# Reshaping a nanobody against an Archangiaceae acetyltransferase

Our starting design is a 118-residue nanobody set against an acetyltransferase from Archangiaceae. Every structure and binding change here is a computer prediction, not an observation.

Target: MDIGQYLRRLGYEGTRAPKLETLRALHHRHLESVPFENLDVHSRRPIVLDEAAFFDKVVRRNRGGFCYELNGLFAALLRALGFQVTYLSGRVSPDGIHPSGPEFDHLVLEVSLDGSSWLVDVGFGEGFVEPPPLVPGPWDSGGQRFHLERLGEDWSLSQDVPGGTRKLLYVFSCVPRRLEEFSEMCRYHQTSPDSFFLKNTLCSLKTPTGRVTLSGNRLIVTGQGQRVERQLATAEDIERALLEHFGIPCGALGGAAAP

Starting nanobody: QVQLVETGGGLVQAGGSLRLSCATSGFNVEEYYNGWYRQAPGKERELVASITIDGRTGYADSVKGRFTISRDNAKNTISLEMNSLKPDDTAVYYCNISDFFFSSFSNWGQGTQVTVSS

Co-folded model of the target and the binder:
Amino acid sequence: MDIGQYLRRLGYEGTRAPKLETLRALHHRHLESVPFENLDVHSRRPIVLDEAAFFDKVVRRNRGGFCYELNGLFAALLRALGFQVTYLSGRVSPDGIHPSGPEFDHLVLEVSLDGSSWLVDVGFGEGFVEPPPLVPGPWDSGGQRFHLERLGEDWSLSQDVPGGTRKLLYVFSCVPRRLEEFSEMCRYHQTSPDSFFLKNTLCSLKTPTGRVTLSGNRLIVTGQGQRVERQLATAEDIERALLEHFGIPCGALGGAAAP
Amino acid sequence: QVQLVETGGGLVQAGGSLRLSCATSGFNVEEYYNGWYRQAPGKERELVASITIDGRTGYADSVKGRFTISRDNAKNTISLEMNSLKPDDTAVYYCNISDFFFSSFSNWGQGTQVTVSS
């Protein structure tokens, strides 16, 4: 892995030492630099769980990805810098109430550092900006409040919703997993009409002051107490928005012309 | 302009039924995560029923089997059928739309009161 090229993709100029400062800065830079996106699902380009393929897509071709790609690649960077990183299986809560998603529905990371464990996730979409320690309790991150709680042998991650309720995001255990164990669910999320990711194109990126999201043909920009939504009329308008707001090159939504 | 307006609340005897409706405008309900929440006196607002973009439904354990959420894409409405109502169901009920993964977007109706008498 070309660490220098990846760090340039993140716009990161700080220390490479495997310390908490480094982890926090890289996590933040990743969320502001690499979009969450499912564009290859909708362009019928296969997503395979291969670190070289992740690097080529995200770093060399300036793309994003969904959880398997983003956390899979970030784990490889962190390991190359000397961090101890473990893949964890998350069960997503689509209803916001119950962890009804299957095992391997989400790929999330644990980083062991100086006798403590930290939750790391650059692949859930809108989530916490700074990694929390794996201890019960609330914390504030990026203007949002999150909660880690024990759920028997497992952990739950929840987020406060404006207007006063807590939405369950996912449940995970600290059982170490291998990347290849996620392959079946990654294939499911690319091929099954029942998968959320086949319903609409999604592309979302944290900005310093808010967030920009493309959902289907809707471009949504939020920040500083404001929300602006625009409907995009043509495929050309969508391609322009992908480049302008996400840095994603023209042709990302192009059909079967990809290998 | 996104707008949500709840109707159908009122006073009902225990064991009775109500149907809440949320008229929406400024967006298409099928493009969002849709939810019904309630807030009882002195309690925090809680999610009681949800429907995903792809149409999957979820319910709080306290209402499962008694409440049914539905969505009519043609009318751009979200509904909550409430059966076998109990005094503990007394609350202000709110409809909500949001993006599940990107919660920076969330819109609420004004609420409708449901009162279940013994």

Numbering runs sequentially along each chain, not by an antibody scheme. The nanobody's CDR3 lays Phe100, Phe101 and Phe102 against the target, around its Lys167, Phe124 and Glu126. CDR1 reaches the target's Arg218, Arg227 and Glu229, while CDR2 meets its Pro94 and Asp95. Each mutant alters the template, the best nanobody so far.

## Mutant 1

With p.Ser103Gly + p.Phe105Trp, the predicted interaction is reinforced. In CDR3, Gly103 gives up serine's hydrogen bonds to the target's Glu126 and Gln159, while Trp105 keeps phenylalanine's contact with the target's Arg227. A more flexible loop or a broader ring against arginine could explain the gain. This becomes the template.

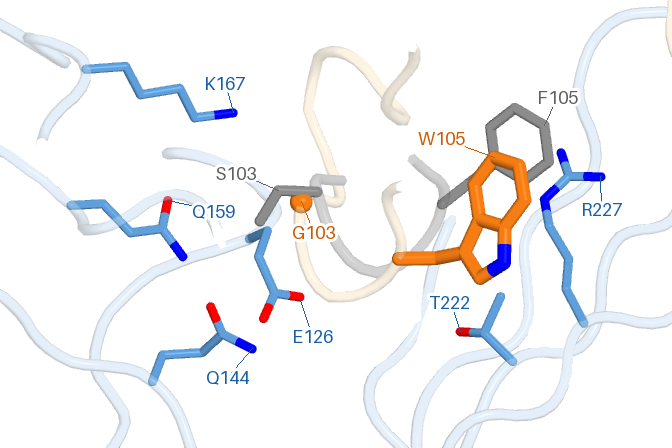
p.Ser103Gly + p.Phe105Trp near the target's Glu126, Gln159 and Arg227, with old side chains gray, new ones orange and target residues blue. In every panel, a dashed line is a polar contact in that particular model; the description keeps to bonds found in a majority of the models.

## Mutant 2

The computed call for p.Arg56Ser + p.Phe101Val is a loss. CDR2's Arg56 rests on the target's Pro94, but serine makes no lasting contact. Val101 keeps only the target's Phe196, losing Phe197, Leu202 and a backbone hydrogen bond to Glu126. Both side chains shrink, and either may leave a costly gap.

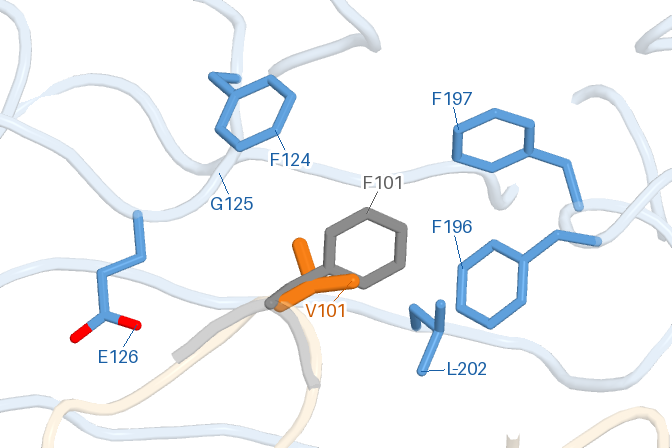
p.Phe101Val with the target's Glu126, Phe196, Phe197 and Leu202.

## Mutant 3

The p.Glu31Gln + p.Ser98Thr pair stabilizes the modelled complex. CDR1's Glu31 forms a salt bridge with the target's Arg218 but sits near its negative Glu229. Neutral glutamine hydrogen-bonds to that arginine and plausibly avoids the repulsion. Nanobody residue 98 only grazes the target's Lys167 either way. Both mutations join the template.

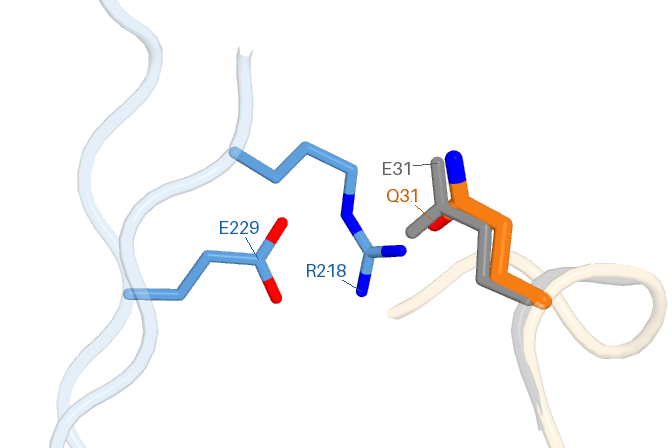
p.Glu31Gln with the target's Arg218 and Glu229.

## Mutant 4

The model says p.Gln31Glu + p.Thr52Asn weakens the interface. Glu31 restores both the salt bridge and the like-charge encounter. In CDR2, Asn52 trades packing on the target's Pro94 for a hydrogen bond to its backbone. This fits a preference for neutral residue 31, though asparagine may share the blame.

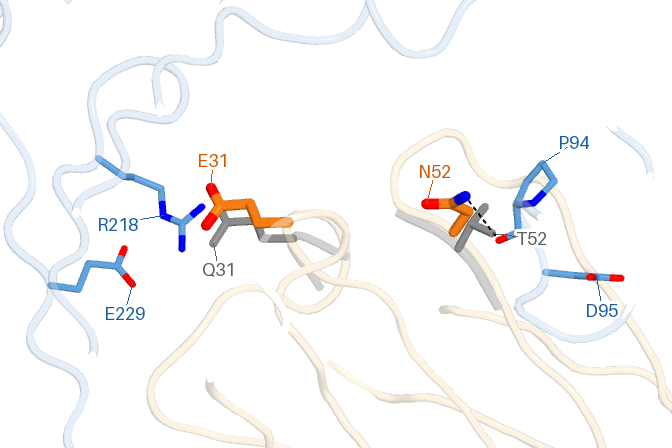
p.Gln31Glu + p.Thr52Asn with the target's Pro94, Arg218 and Glu229.

## Mutant 5

For p.Tyr32Trp + p.Ser106Ile, predicted binding is far weaker than the template's. CDR1's Tyr32 hydrogen-bonds to the target's Arg227 and Glu229, whereas tryptophan only packs against Arg218, Ile220 and Arg227. CDR3's Ile106 drops serine's hydrogen bond to the target's Pro162 backbone and leans on Arg227 too. The added bulk may fit poorly around that arginine.

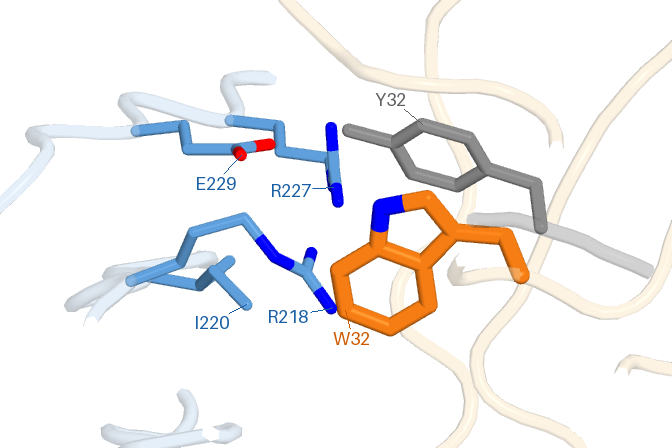
p.Tyr32Trp with the target's Arg218, Ile220, Arg227 and Glu229.

## Mutant 6

With p.Tyr32Val + p.Thr52Ser, the predicted interaction is essentially undisturbed. Val32 merely brushes the target's Arg227, and Ser52 its Pro94. Tyrosine's hydrogen bonds therefore look dispensable, although new contacts elsewhere, such as nanobody Phe100 on the target's Leu169, may compensate. The template stays.

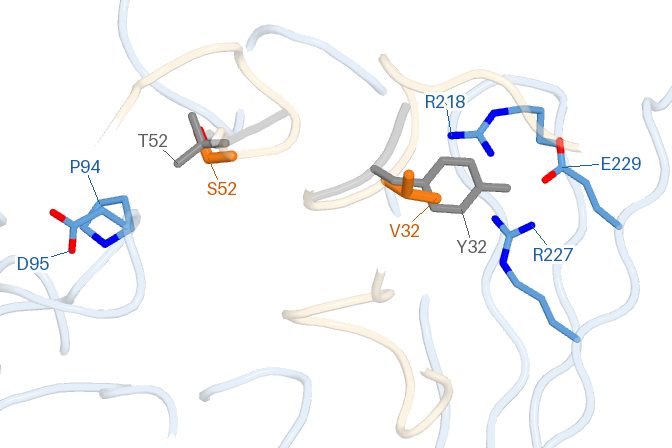
p.Tyr32Val + p.Thr52Ser with the target's Pro94, Arg227 and Glu229.

## Mutant 7

For p.Tyr32Trp + p.Phe100Leu, the computed call is a loss. Trp32 again packs on the target's Arg227 without hydrogen bonds. In CDR3, residue 100 leaves the target's Gly96 and Lys167 for Phe196 and Leu202. Leucine is hydrophobic but lacks a flat ring and may seat the loop differently, though either mutation could be responsible.

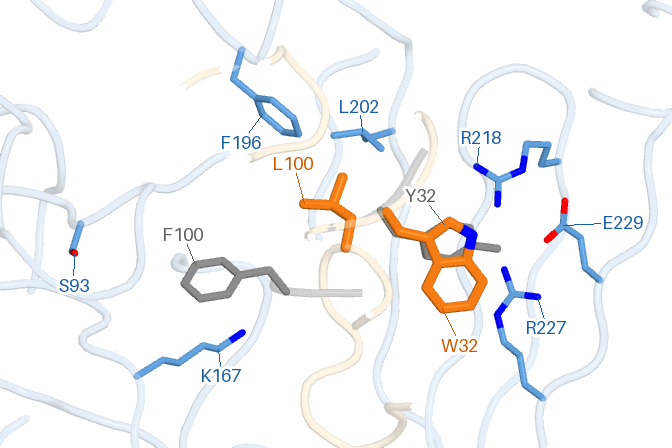
p.Tyr32Trp + p.Phe100Leu with the target's Lys167, Phe196, Leu202 and Arg227.

## Mutant 8

Introducing p.Tyr59Ile + p.Ser106Ala is predicted to stabilize the complex. CDR2's residue 59 hardly touches the target's Ile97 and His98 before or after, and Ala106 loses serine's hydrogen bond to the target's Pro162. Those contacts do not explain the gain. It may come from the framework, where Glu44 and Arg45 add contacts with the target's Gly164 and Thr165. This is the new template.

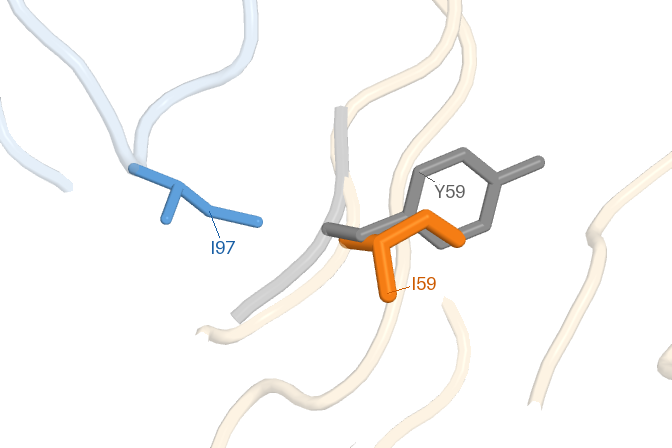
p.Tyr59Ile beside the target's Ile97.

## Mutant 9

According to the model, p.Ile59Tyr + p.Gly103Ser greatly weakens the interface. Tyr59 remains peripheral, and Ser103 regains its hydrogen bonds to the target's Glu126 and Gln159. Meanwhile, nanobody Glu44 and Arg45 lose their hold on the target's Thr165. The restored bonds may come at the expense of the overall fit, but neither reversion is tested alone.

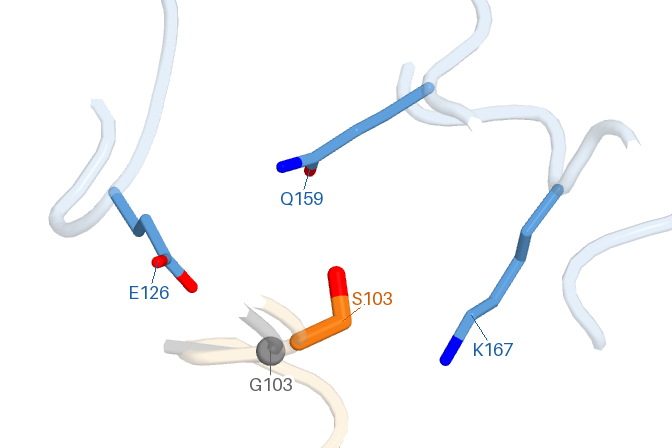
p.Gly103Ser with the target's Glu126, Gln159 and Lys167.

## Mutant 10

The p.Ser50Lys + p.Phe100Leu variant is expected to bind far more weakly than the template. CDR2's Ser50 hydrogen-bonds to the target's Asp95 backbone; the long lysine only packs there, and nanobody Tyr33 loses Asp95 too. Phe100 now nestles among the target's Val92, Ser93, Pro94, Phe124, Lys167 and Leu169, all of which leucine abandons for Phe196 and Leu202. Both disruptions plausibly contribute.

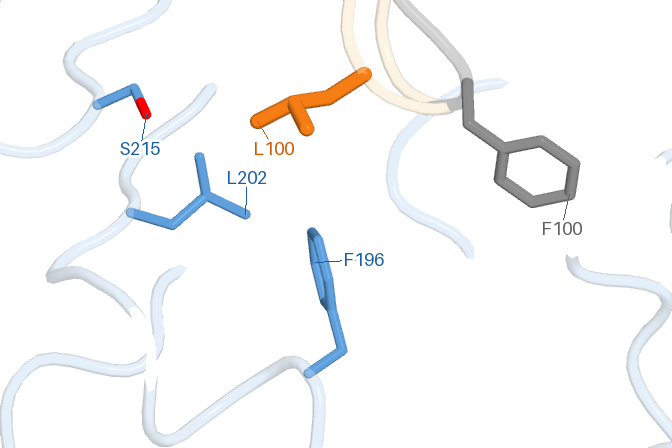
p.Phe100Leu with the target's Phe196 and Leu202, the old nanobody overlaid on the new pose.

## Mutant 11

With p.Ile53Pro + p.Gly58Ile, the predicted interaction is severely undermined. Pro53 loses isoleucine's contact with the target's Phe196. Ile58 presses on the target's Asp95, which glycine only skims, and nanobody Tyr33 loses its grip there. Proline may distort CDR2, or isoleucine may crowd Asp95.

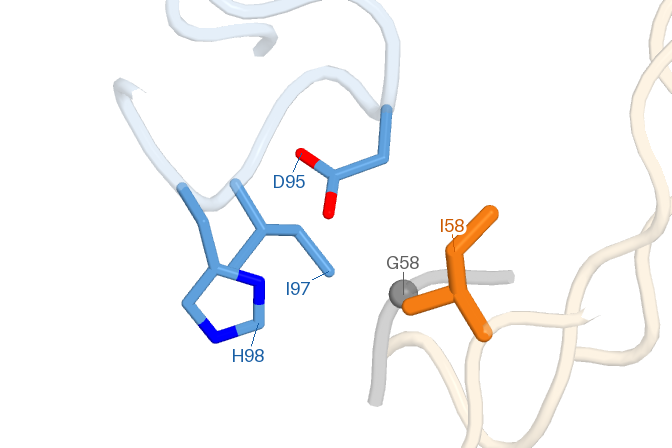
p.Gly58Ile with the target's Asp95, Ile97 and His98.

## Mutant 12

The computed call on p.Thr57Ile + p.Asn107Thr is a loss. CDR2's residue 57 scarcely reaches the target's Asp95 in either form, and CDR3's residue 107 never makes steady contact. Nanobody Arg45 and Phe102 each shed some packing, but the cause is unclear.

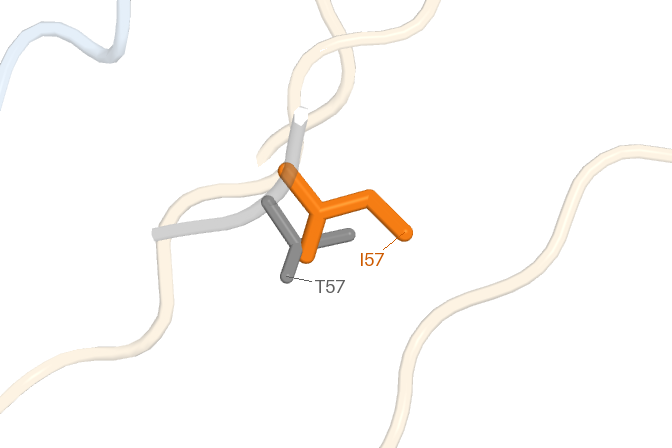
p.Thr57Ile, with no target residue close enough to draw.

## Mutant 13

The p.Ser104Lys + p.Ala106Arg pair strongly destabilizes the modelled complex. Ser104 hydrogen-bonds to the target's Glu126 through both backbone and side chain. Lysine, despite its complementary charge, loses both bonds and reaches the target's Gly142 backbone instead. Arg106 packs on the target's Pro162, which alanine only brushes. This stretch of CDR3 seems to suit short side chains.

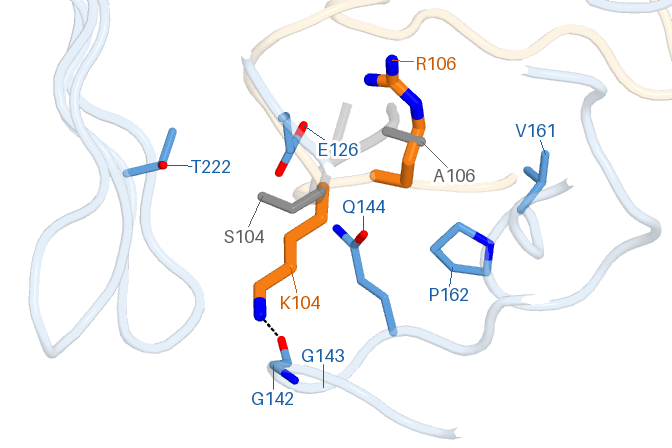
p.Ser104Lys + p.Ala106Arg with the target's Glu126, Gly142, Gln144 and Pro162.

## Mutant 14

The model says p.Tyr32Asp + p.Phe100Leu weakens the interface sharply. Asp32 replaces tyrosine's hydrogen bonds with salt bridges to the target's Arg218 and Arg227, but puts negative charge near its Glu229. Leu100 retains only the target's Phe124 and Leu169. Repulsion and thinner packing could both matter.

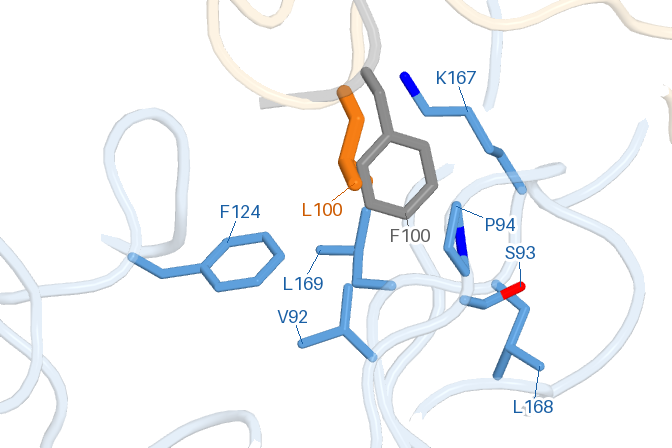
p.Phe100Leu with the target's Val92, Pro94, Phe124, Lys167 and Leu169.

## Mutant 15

For p.Phe100Leu + p.Gly103Arg, predicted binding is weaker than the template's. Arg103 hydrogen-bonds to the target's Glu126 and Gln159 and packs on Leu169, far more contact than glycine offers. Leu100 again shifts to the target's Phe196 and Leu202. Every Leu100 mutant fares worse, which casts suspicion on leucine, though it always has a partner mutation.

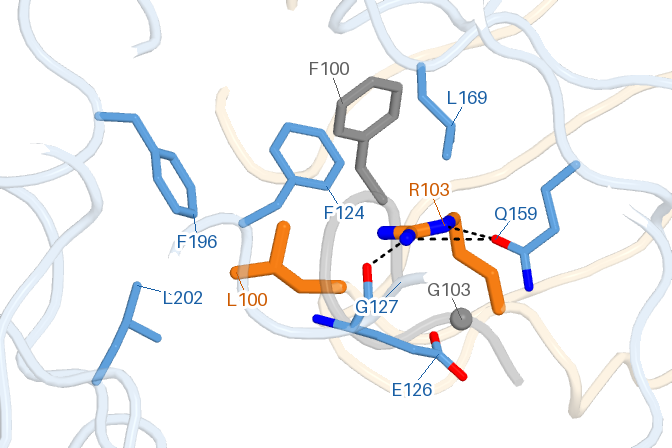
p.Phe100Leu + p.Gly103Arg with the target's Glu126, Gln159, Phe196 and Leu202.

## The final design

Mutant 8 is the best overall, with a confidently modelled interface and far better predicted binding than the start. It carries p.Glu31Gln + p.Tyr59Ile + p.Ser98Thr + p.Ser103Gly + p.Phe105Trp + p.Ser106Ala.

Final nanobody: QVQLVETGGGLVQAGGSLRLSCATSGFNVEQYYNGWYRQAPGKERELVASITIDGRTGIADSVKGRFTISRDNAKNTISLEMNSLKPDDTAVYYCNITDFFFGSWANWGQGTQVTVSS

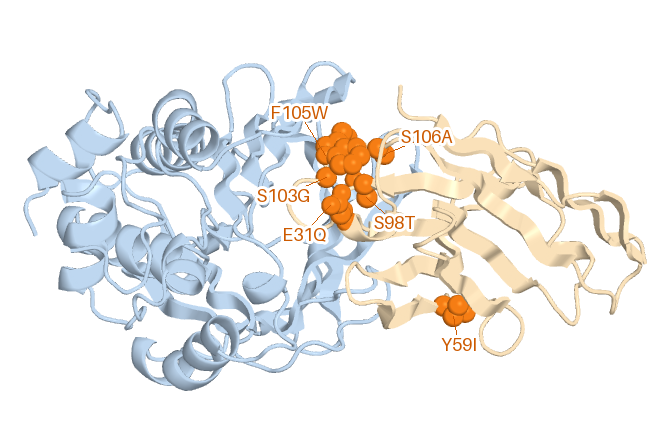
The final complex, with the target pale blue, the nanobody pale orange and side chains that differ from the start as orange spheres.

## What this target wants

The predictions favor an aromatic CDR3: Phe100 between the target's Pro94 and Leu169, Phe101 on its Phe124 and Phe196, Phe102 against its Phe36 and Leu202, and Trp105 on its Arg227. Around these rings they favor small residues: Gly103, Ala106 and a Ser104 that hydrogen-bonds to the target's Glu126.

In CDR1, they favor neutral Gln31 beside the target's Arg218, and tyrosine or valine at 32. Elsewhere, the better models keep nanobody Tyr33 and Ser50 on the target's Asp95, Ile53 on its Phe196 and Arg45 along its Thr165.

They disfavor acidic residues near the target's Glu229, aliphatic replacements at nanobody positions 100 and 101, and bulk at 50, 58, 104 or 106. Because every mutation comes paired, each preference remains an inference, but extra hydrogen bonds and salt bridges alone do not reliably improve predicted binding.